The target is a two-component response regulator from Cytophaga hutchinsonii.

Target sequence: MADTRKIDSVLLIDDDDIVNFLNTTIIRMTHRVEEIQSVTSGNAAINKLNELYAAGRWPSIICIDINMPGINGWELIDLFKQHFQPMKNKSIVCLLSSSLDPRDQAKAEASDWVDYYVSKPLTANALNNLYNKVLN

Starting minibinder sequence: PKFREVKAAFRKYIETPDDDPAEKRKRLLEFVAALEKVFESEIPKVDELLKVFMAYLDNRNKEAALRAADRIDD

Folding the sequences together gives this model.
């Protein structure tokens, strides 16, 4: 039986505007998410997360591109640990990569702050897995 | 039929020169609109084409992207 429950919000973090647009579009096509926001840097991600924390609107799903200039995806996870410890396990955290590197896969499996490591762009199948994790 | 239209919109996007960002964005929006029409009915083909598009964004190889898209059955 298909689950029709809605996800409150998704935050997309990727330095490529086209990737953020594509992922936003695909998520909208599933009709399962109420609010979708995107930022294009690790610094913008921290600023957005501070805003959402203060507003009581922490995201249900956070999707992070590993390979961003400046603060990369792994460095961003370290900042999550430093600044948002009370929000641990309050989001499903998905790392995205254009190429699935076994060393990044192993790091993701070892981290208790990362729930998924998948290829870009988000597919319908990958999204269904993320939604189920949030709701179950 | 409809997926053939998605492949045609994808081709137009890929073939649009990168030095015209307004036209490139217009073709992207047209591709997305075509994709939406088939999203629920053609999920495996949609996912295949999205992977082709992601590879293109990563390496900007227009010829490889068009050949890969052409191989998707319509």
């Amino acid at each position: 039986m298909a689950d029709t429950r809605k996800i409150d919000s998704v935050l997309l973090i990727d330095d490529d505007d086209i990737v953020n647009f594509l992922n936003t579009t695909i998520i909208r096509m599933t009709h399962r998410v109420e609010e979708i926001q995107s930022v294009t840097s690790g610094n913008a991600a921290i600023n957005k997360l501070n805003e959402l924390y203060a507003a009581g609107r922490w995201p249900s799903i956070i999707c992070i591109d590993i390979n961003m200039p400046g603060i990369n995806g792994w460095e961003l996870i370290d900042l999550f640990k430093q600044h948002f410890q009370p929000m641990k396990n309050k989001s499903i955290v998905c790392l995205l990569s254009s190429s699935l590197d076994p060393r990044d896969q192993a790091k993701a499996e070892a981290s208790d702050w990362v729930d998924y490591y998948v290829s870009k762009p988000l597919t319908a199948n990958a999204l269904n897995n993320l939604y189920n994790k949030v709701l179950n | 039929p409809k997926f053939r239209e998605v492949k045609a919109a994808f081709r137009k996007y890929i073939e649009t020169p990168d030095d015209d960002p307004a036209e490139k964005r217009k073709r992207l929006l047209e591709f997305v609109a075509a994709l939406e029409k088939v999203f629920e009915s053609e999920i495996p083909k949609v996912d295949e084409l999205l992977k082709v598009f992601m590879a293109y964004l990563d390496n900007r190889n227009k010829e490889a992207a068009l050949r890969a898209a052409d191989r998707i059955d319509d």

All structures and binding effects described here come from computational prediction, and none was measured.

## Variant 1: L29I and D47V

In the starting binder, L29 on helix 2 rested against the target's F21. D47, on helix 3, lay against target T123 and hydrogen-bonded to the backbone of A124.

Replacing them with isoleucine and valine was predicted to be very harmful. The complex could not be modelled reliably, so there were no new contacts to interpret. Valine cannot make the aspartate's side-chain hydrogen bond, and both new residues are β-branched and less suited to a helix, but either mutation could have been responsible.

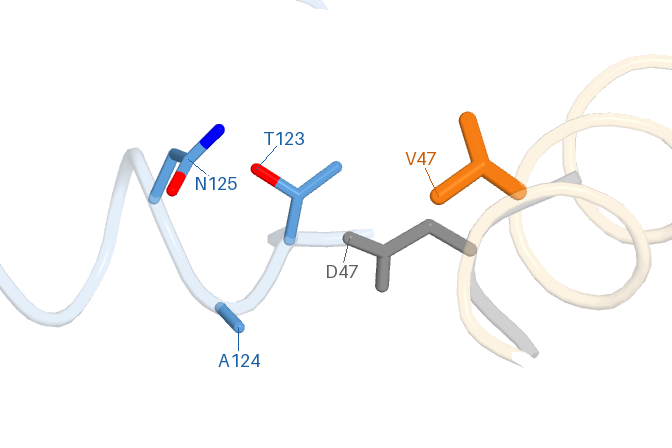
D47V near target T123, A124 and N125, with the old side chain gray, the new one orange and the target's residues blue. These views use one predicted model apiece and draw its polar contacts as dashes; the text follows the consensus of the predictions, so the two can differ.

## Variant 2: E40H and D47I

Here D47 became isoleucine, while the binder's E40, which only grazed target H31, became histidine.

This pair came out behind the starting design in the prediction. H40 reached the backbone of target M29 with a hydrogen bond, but I47 had no persistent contact, and the packing shifted elsewhere, with binder L35 leaving M29 and L28 reaching I18. Losing the bond to A124 was a plausible cause, though it was not tested alone.

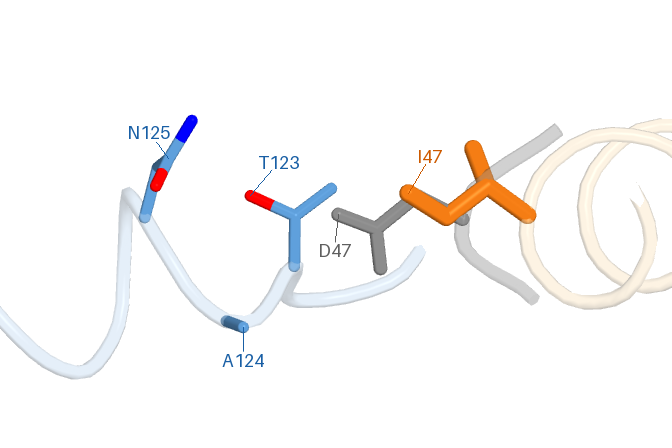
D47I beside target T123, A124 and N125.

## Variant 3: L50P

L50, within the binder's helix 3, sat against the target's hydrophobic L22 and I26.

With proline there, the design came out far behind in the prediction. P50 still touched I26 but no longer L22. Proline lacks the amide hydrogen needed for helical hydrogen bonding, so it probably distorted a helix that carried much of the interface.

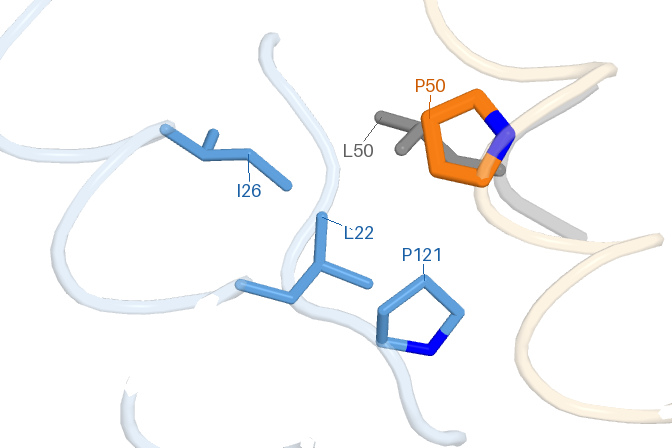
L50P with target L22, I26 and P121.

## Variant 4: V32L and L50A

The binder's V32, on helix 2, touched target F21 and T25. It was enlarged to leucine, while L50 was trimmed to alanine.

The combination was predicted to be helpful and became the working design. L32 lay against target F21 and L22, whereas A50 only brushed L22, I26 and P121. Among other shifts, binder R25 reached F21 and D47 added packing against A124. Both new residues favor helices, and the larger one may have compensated for the smaller, although their contributions could not be separated. Evidently position 50 did not need bulk, which pointed to the backbone as proline's problem.

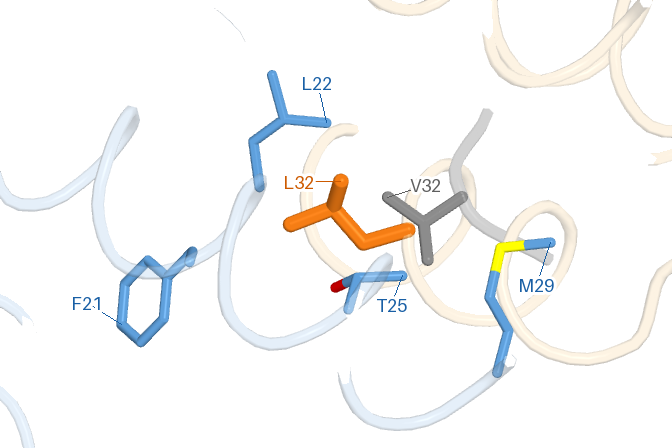
V32L among target F21, L22, T25 and M29.

## Variant 5: Y13S and V46R

Y13, on the binder's helix 1, made only marginal contact with target I18, and V46, on helix 3, leaned on target M29.

Serine and arginine at these positions were predicted to be severely harmful, and no dependable bound arrangement emerged. A long, charged side chain may have fitted poorly where valine had met methionine. Removing the tyrosine ring could also have loosened the binder's own fold.

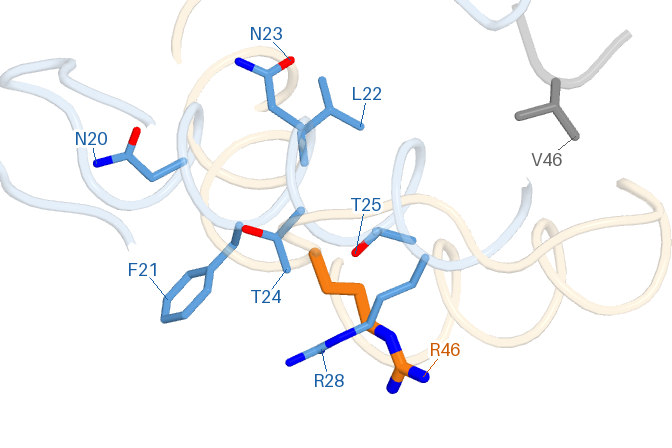
V46R, with the variant laid onto the earlier design's pose, near target F21, L22, T25 and R28.

## Variant 6: F39Y and M54Q

The binder's loop residue F39 no longer had a consistent partner on the target, while M54, on helix 3, contacted target V19, K120 and P121.

The tyrosine and glutamine version came out ahead in the prediction, and both mutations were carried forward. Y39 settled against target M29. Q54 gave up V19 but kept K120 and P121, and binder D58 gained a hydrogen bond to target S98. Glutamine offers roughly methionine's reach with a polar tip, which may have suited these target loops, but the gain could equally have come from the tyrosine.

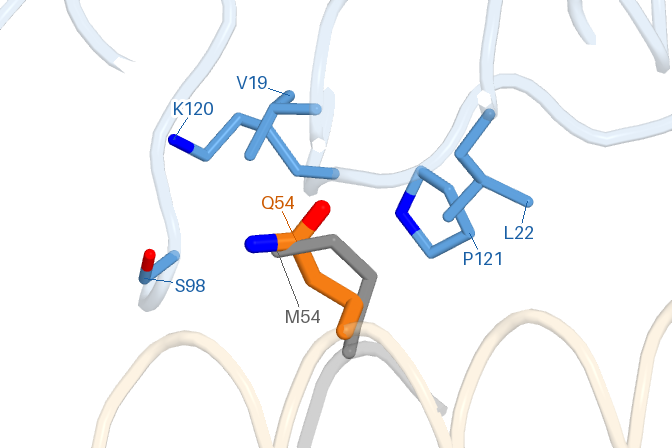
M54Q with target V19, L22, S98, K120 and P121.

## Variant 7: L35V and F53A

Both mutations shortened hydrophobic side chains on the binder. L35, on helix 2, just reached target M29, and F53, on helix 3, covered target I18 and L22.

The prediction put this variant far behind the working design. V35 had no lasting contact, and A53 touched L22 and P121 but not I18. I suspect the missing ring, since alanine can bury little of that nonpolar surface, though either truncation might also have weakened the binder's core.

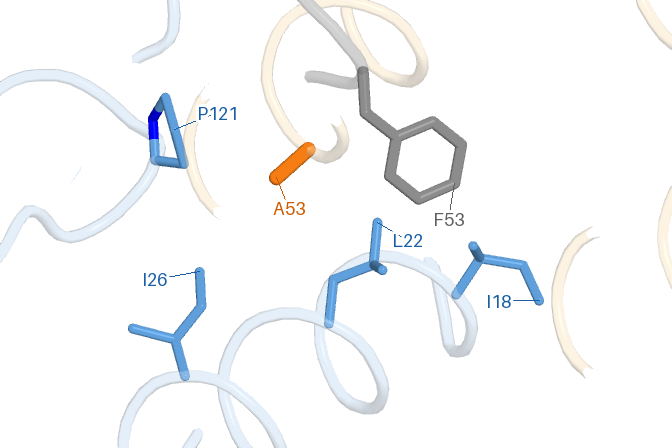
F53A facing target I18, L22, I26 and P121.

## Variant 8: R25N and L57K

The binder's R25, on helix 2, lay against target F21, and L57, on helix 3, against target I18 and V19.

Changing them to asparagine and lysine was predicted to be strongly harmful. N25 fell out of regular contact. K57 kept both hydrophobic neighbors and formed a salt bridge with target D16, while binder E36 formed one with target R28. These ion pairs apparently could not offset uncovering F21, placing a charge beside nonpolar residues, or both.

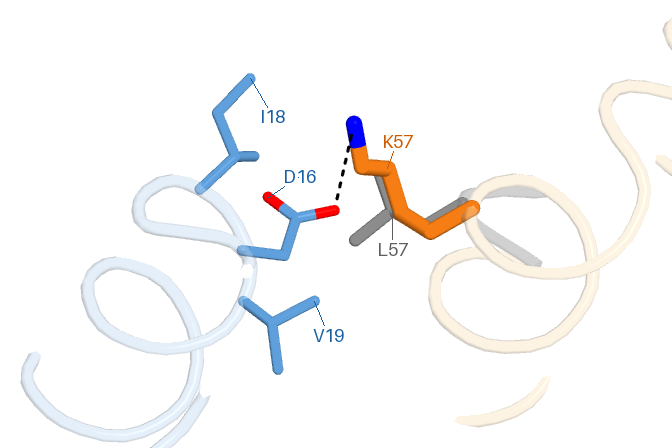
L57K next to target D16, I18 and V19.

## Variant 9: Q54Y

The binder's Q54, resting on target K120 and P121, was replaced by tyrosine.

On its own, this mutation was predicted to be harmful. Y54 kept those contacts, added V19 and hydrogen-bonded to K120, and binder D47 gained a bond to the backbone of target N125, but binder D58 lost its bond to S98. The contacts did not clearly account for the decline. Perhaps a rigid ring fitted less easily than flexible glutamine or methionine.

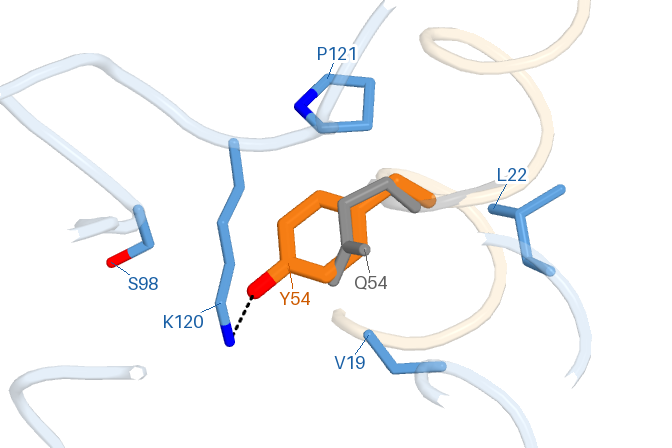
Q54Y with target V19, L22, S98, K120 and P121.

## Variant 10: E36I and D47E

E36, on the binder's helix 2, touched target M29, and D47 still lay on target T123 with its bond to the A124 backbone.

Isoleucine and glutamate were predicted to be harmless but brought no gain, so neither was kept. I36 contacted target T25 and M29, and E47 preserved the aspartate's interactions, although binder K51 slipped off target P121. Set beside the valine and isoleucine variants, this suggested that a hydrogen-bond acceptor at 47 mattered more than its exact length.

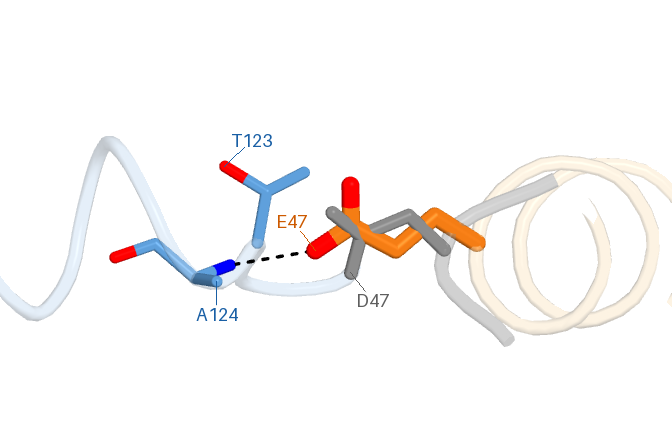
D47E beside target T123 and A124.

## Variant 11: K51Q and D58N

Two charged residues on the binder's helix 3 became amides: K51, which lay against target P121, and D58, the hydrogen-bond partner of target S98.

The variant came out level in the prediction, leaving the working design unchanged. Q51 kept the P121 contact, presumably through the methylene groups it shares with lysine. N58 only skimmed S98, so that hydrogen bond seemed dispensable.

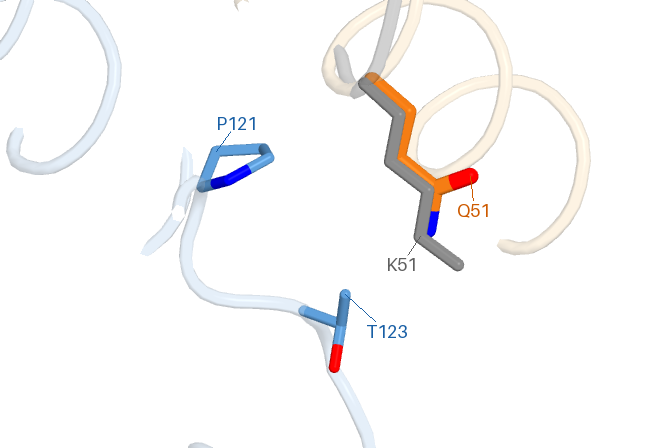
K51Q near target P121 and T123.

## Variant 12: L35E and R60T

Both original binder residues made only light contact, L35 with target M29 and the loop residue R60 with target D16 and I18.

Glutamate and threonine came out behind in the prediction. E35 hovered at the edge of target L22, T25, I26 and M29, and T60 had no stable partner. New contacts from binder V38 to M29 and D47 to N125 did not compensate. The likeliest cost was a carboxylate in mostly nonpolar surroundings, though R60T may have contributed.

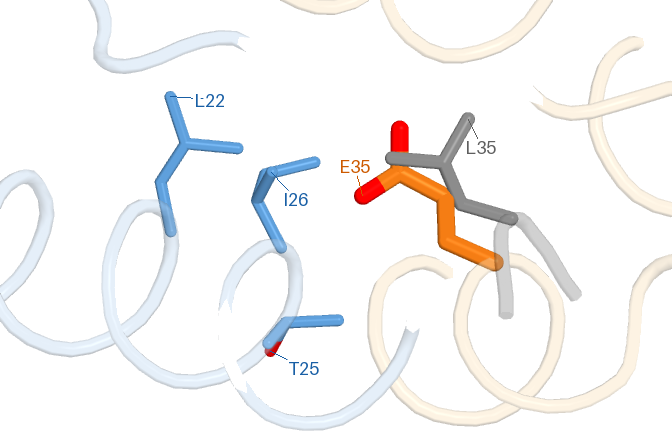
L35E near target L22, T25 and I26.

## Variant 13: L32I and D58S

The binder's L32, now resting on target F21, became isoleucine, and D58, bonded to target S98, became serine.

Together they were predicted to be harmful. I32 touched F21 and T25, much as the original valine had, and S58 scarcely reached S98. Because asparagine had lost the same bond without apparent cost, β-branching at 32 was the more likely culprit, but this remained an inference.

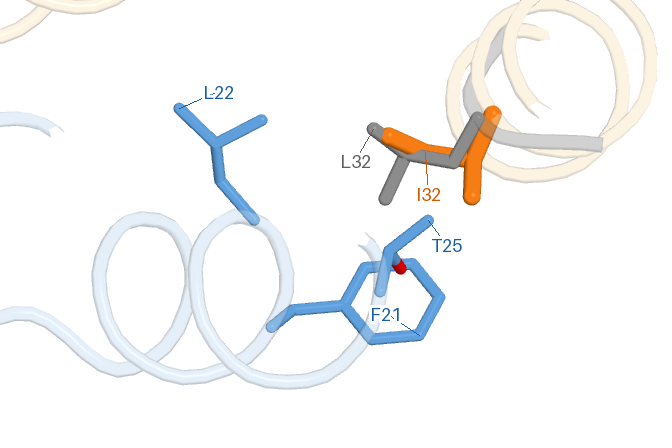
L32I with target F21, L22 and T25.

## Variant 14: L32R

This time the binder's L32, against target F21, was changed alone, to arginine.

The mutation was predicted to be helpful and entered the working design. R32 extended along target F21, T25 and R28, hydrogen-bonding to T25 and the F21 backbone. Binder L35 regained its packing on target M29, and E36 formed a salt bridge with target R28. Arginine's aliphatic stem probably stood in for leucine while its tip added polar interactions. Its charge lay close to that of R28, a repulsion that E36 may have eased.

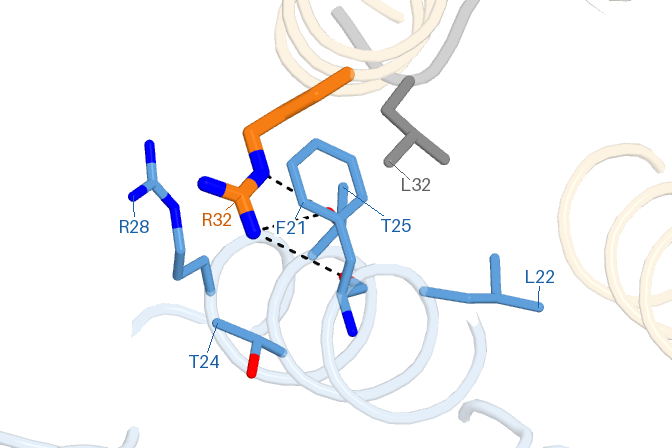
L32R among target F21, L22, T24, T25 and R28.

## Variant 15: R60Y

In the new working design, the binder's R60 formed a salt bridge with target D16.

Tyrosine was predicted to be harmless here, with no advantage, and arginine stayed. Y60 made only glancing contact with D16. The bridge thus seemed to contribute little, as is common for ion pairs exposed to water.

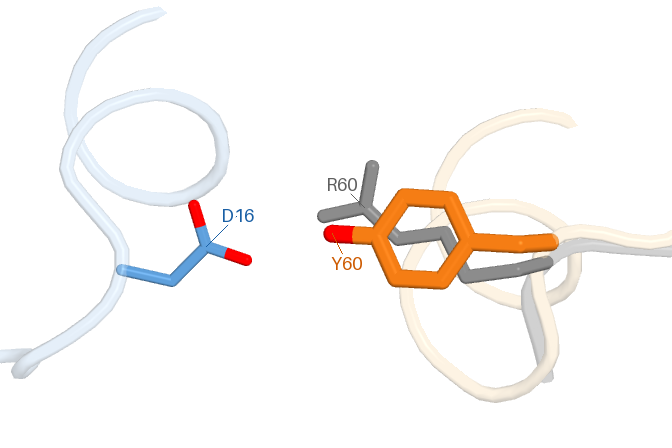
R60Y beside target D16.

## Variant 16: A50D and D58N

The binder's A50, just within reach of target L22, I26 and P121, became aspartate, and D58, bonded to target S98, again became asparagine.

In the prediction the pair fell far behind, with no trustworthy model of the complex. D58N had been tolerated earlier, albeit alongside K51Q, so suspicion fell on A50D. It would put a charge into a nonpolar site that had accepted both leucine and alanine.

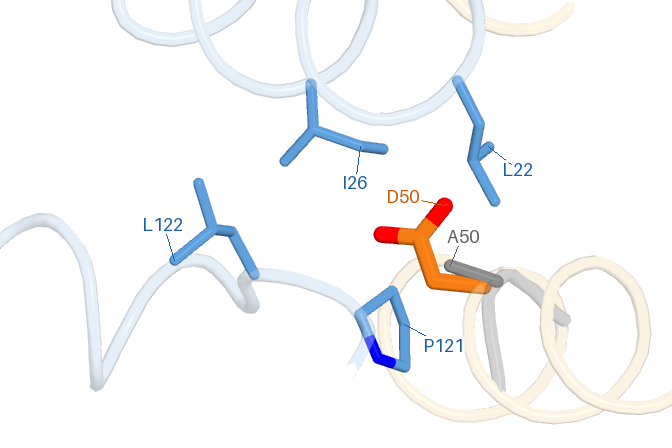
A50D, with the variant laid onto the earlier design's pose, near target L22, I26, P121 and L122.

## The best design and what the target favors

Variant 14 was the best overall, carrying V32R, F39Y, L50A and M54Q relative to the start. It came out far ahead of the starting design in the prediction, with a confidently modelled interface.

Final sequence: PKFREVKAAFRKYIETPDDDPAEKRKRLLEFRAALEKVYESEIPKVDELAKVFQAYLDNRNKEAALRAADRIDD

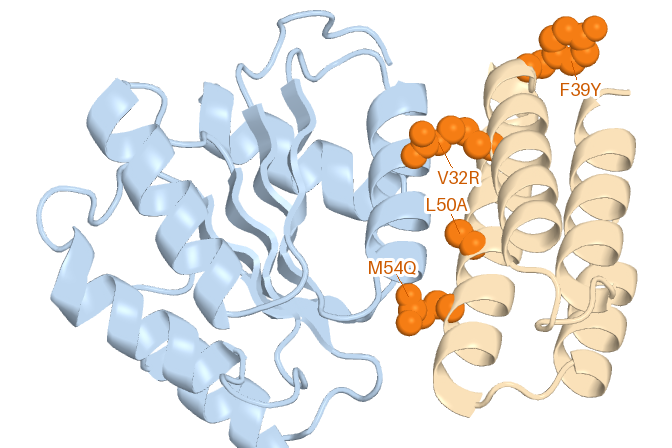
The final complex, with the target pale blue, the binder pale orange and the side chains that differ from the start as orange spheres.

The predictions favored nonpolar coverage of the target's I18, V19, F21, L22 and M29, supplied by binder L28, L29, L35, V46, F53 and L57. Around that patch they favored arginine at binder position 32 to meet target F21 and T25, a carboxylate at 47 for the A124 backbone, alanine at 50, and a flexible side chain such as glutamine at 54 against K120 and P121. Binder positions 36, 51, 58 and 60 appeared more forgiving.

The clearest things to avoid were proline at 50 and tyrosine at 54, each tested alone. Paired mutations also argued, less firmly, against charges at 35, 46, 50 or 57, a small residue at 53, and β-branched hydrophobic residues at 32 or 47.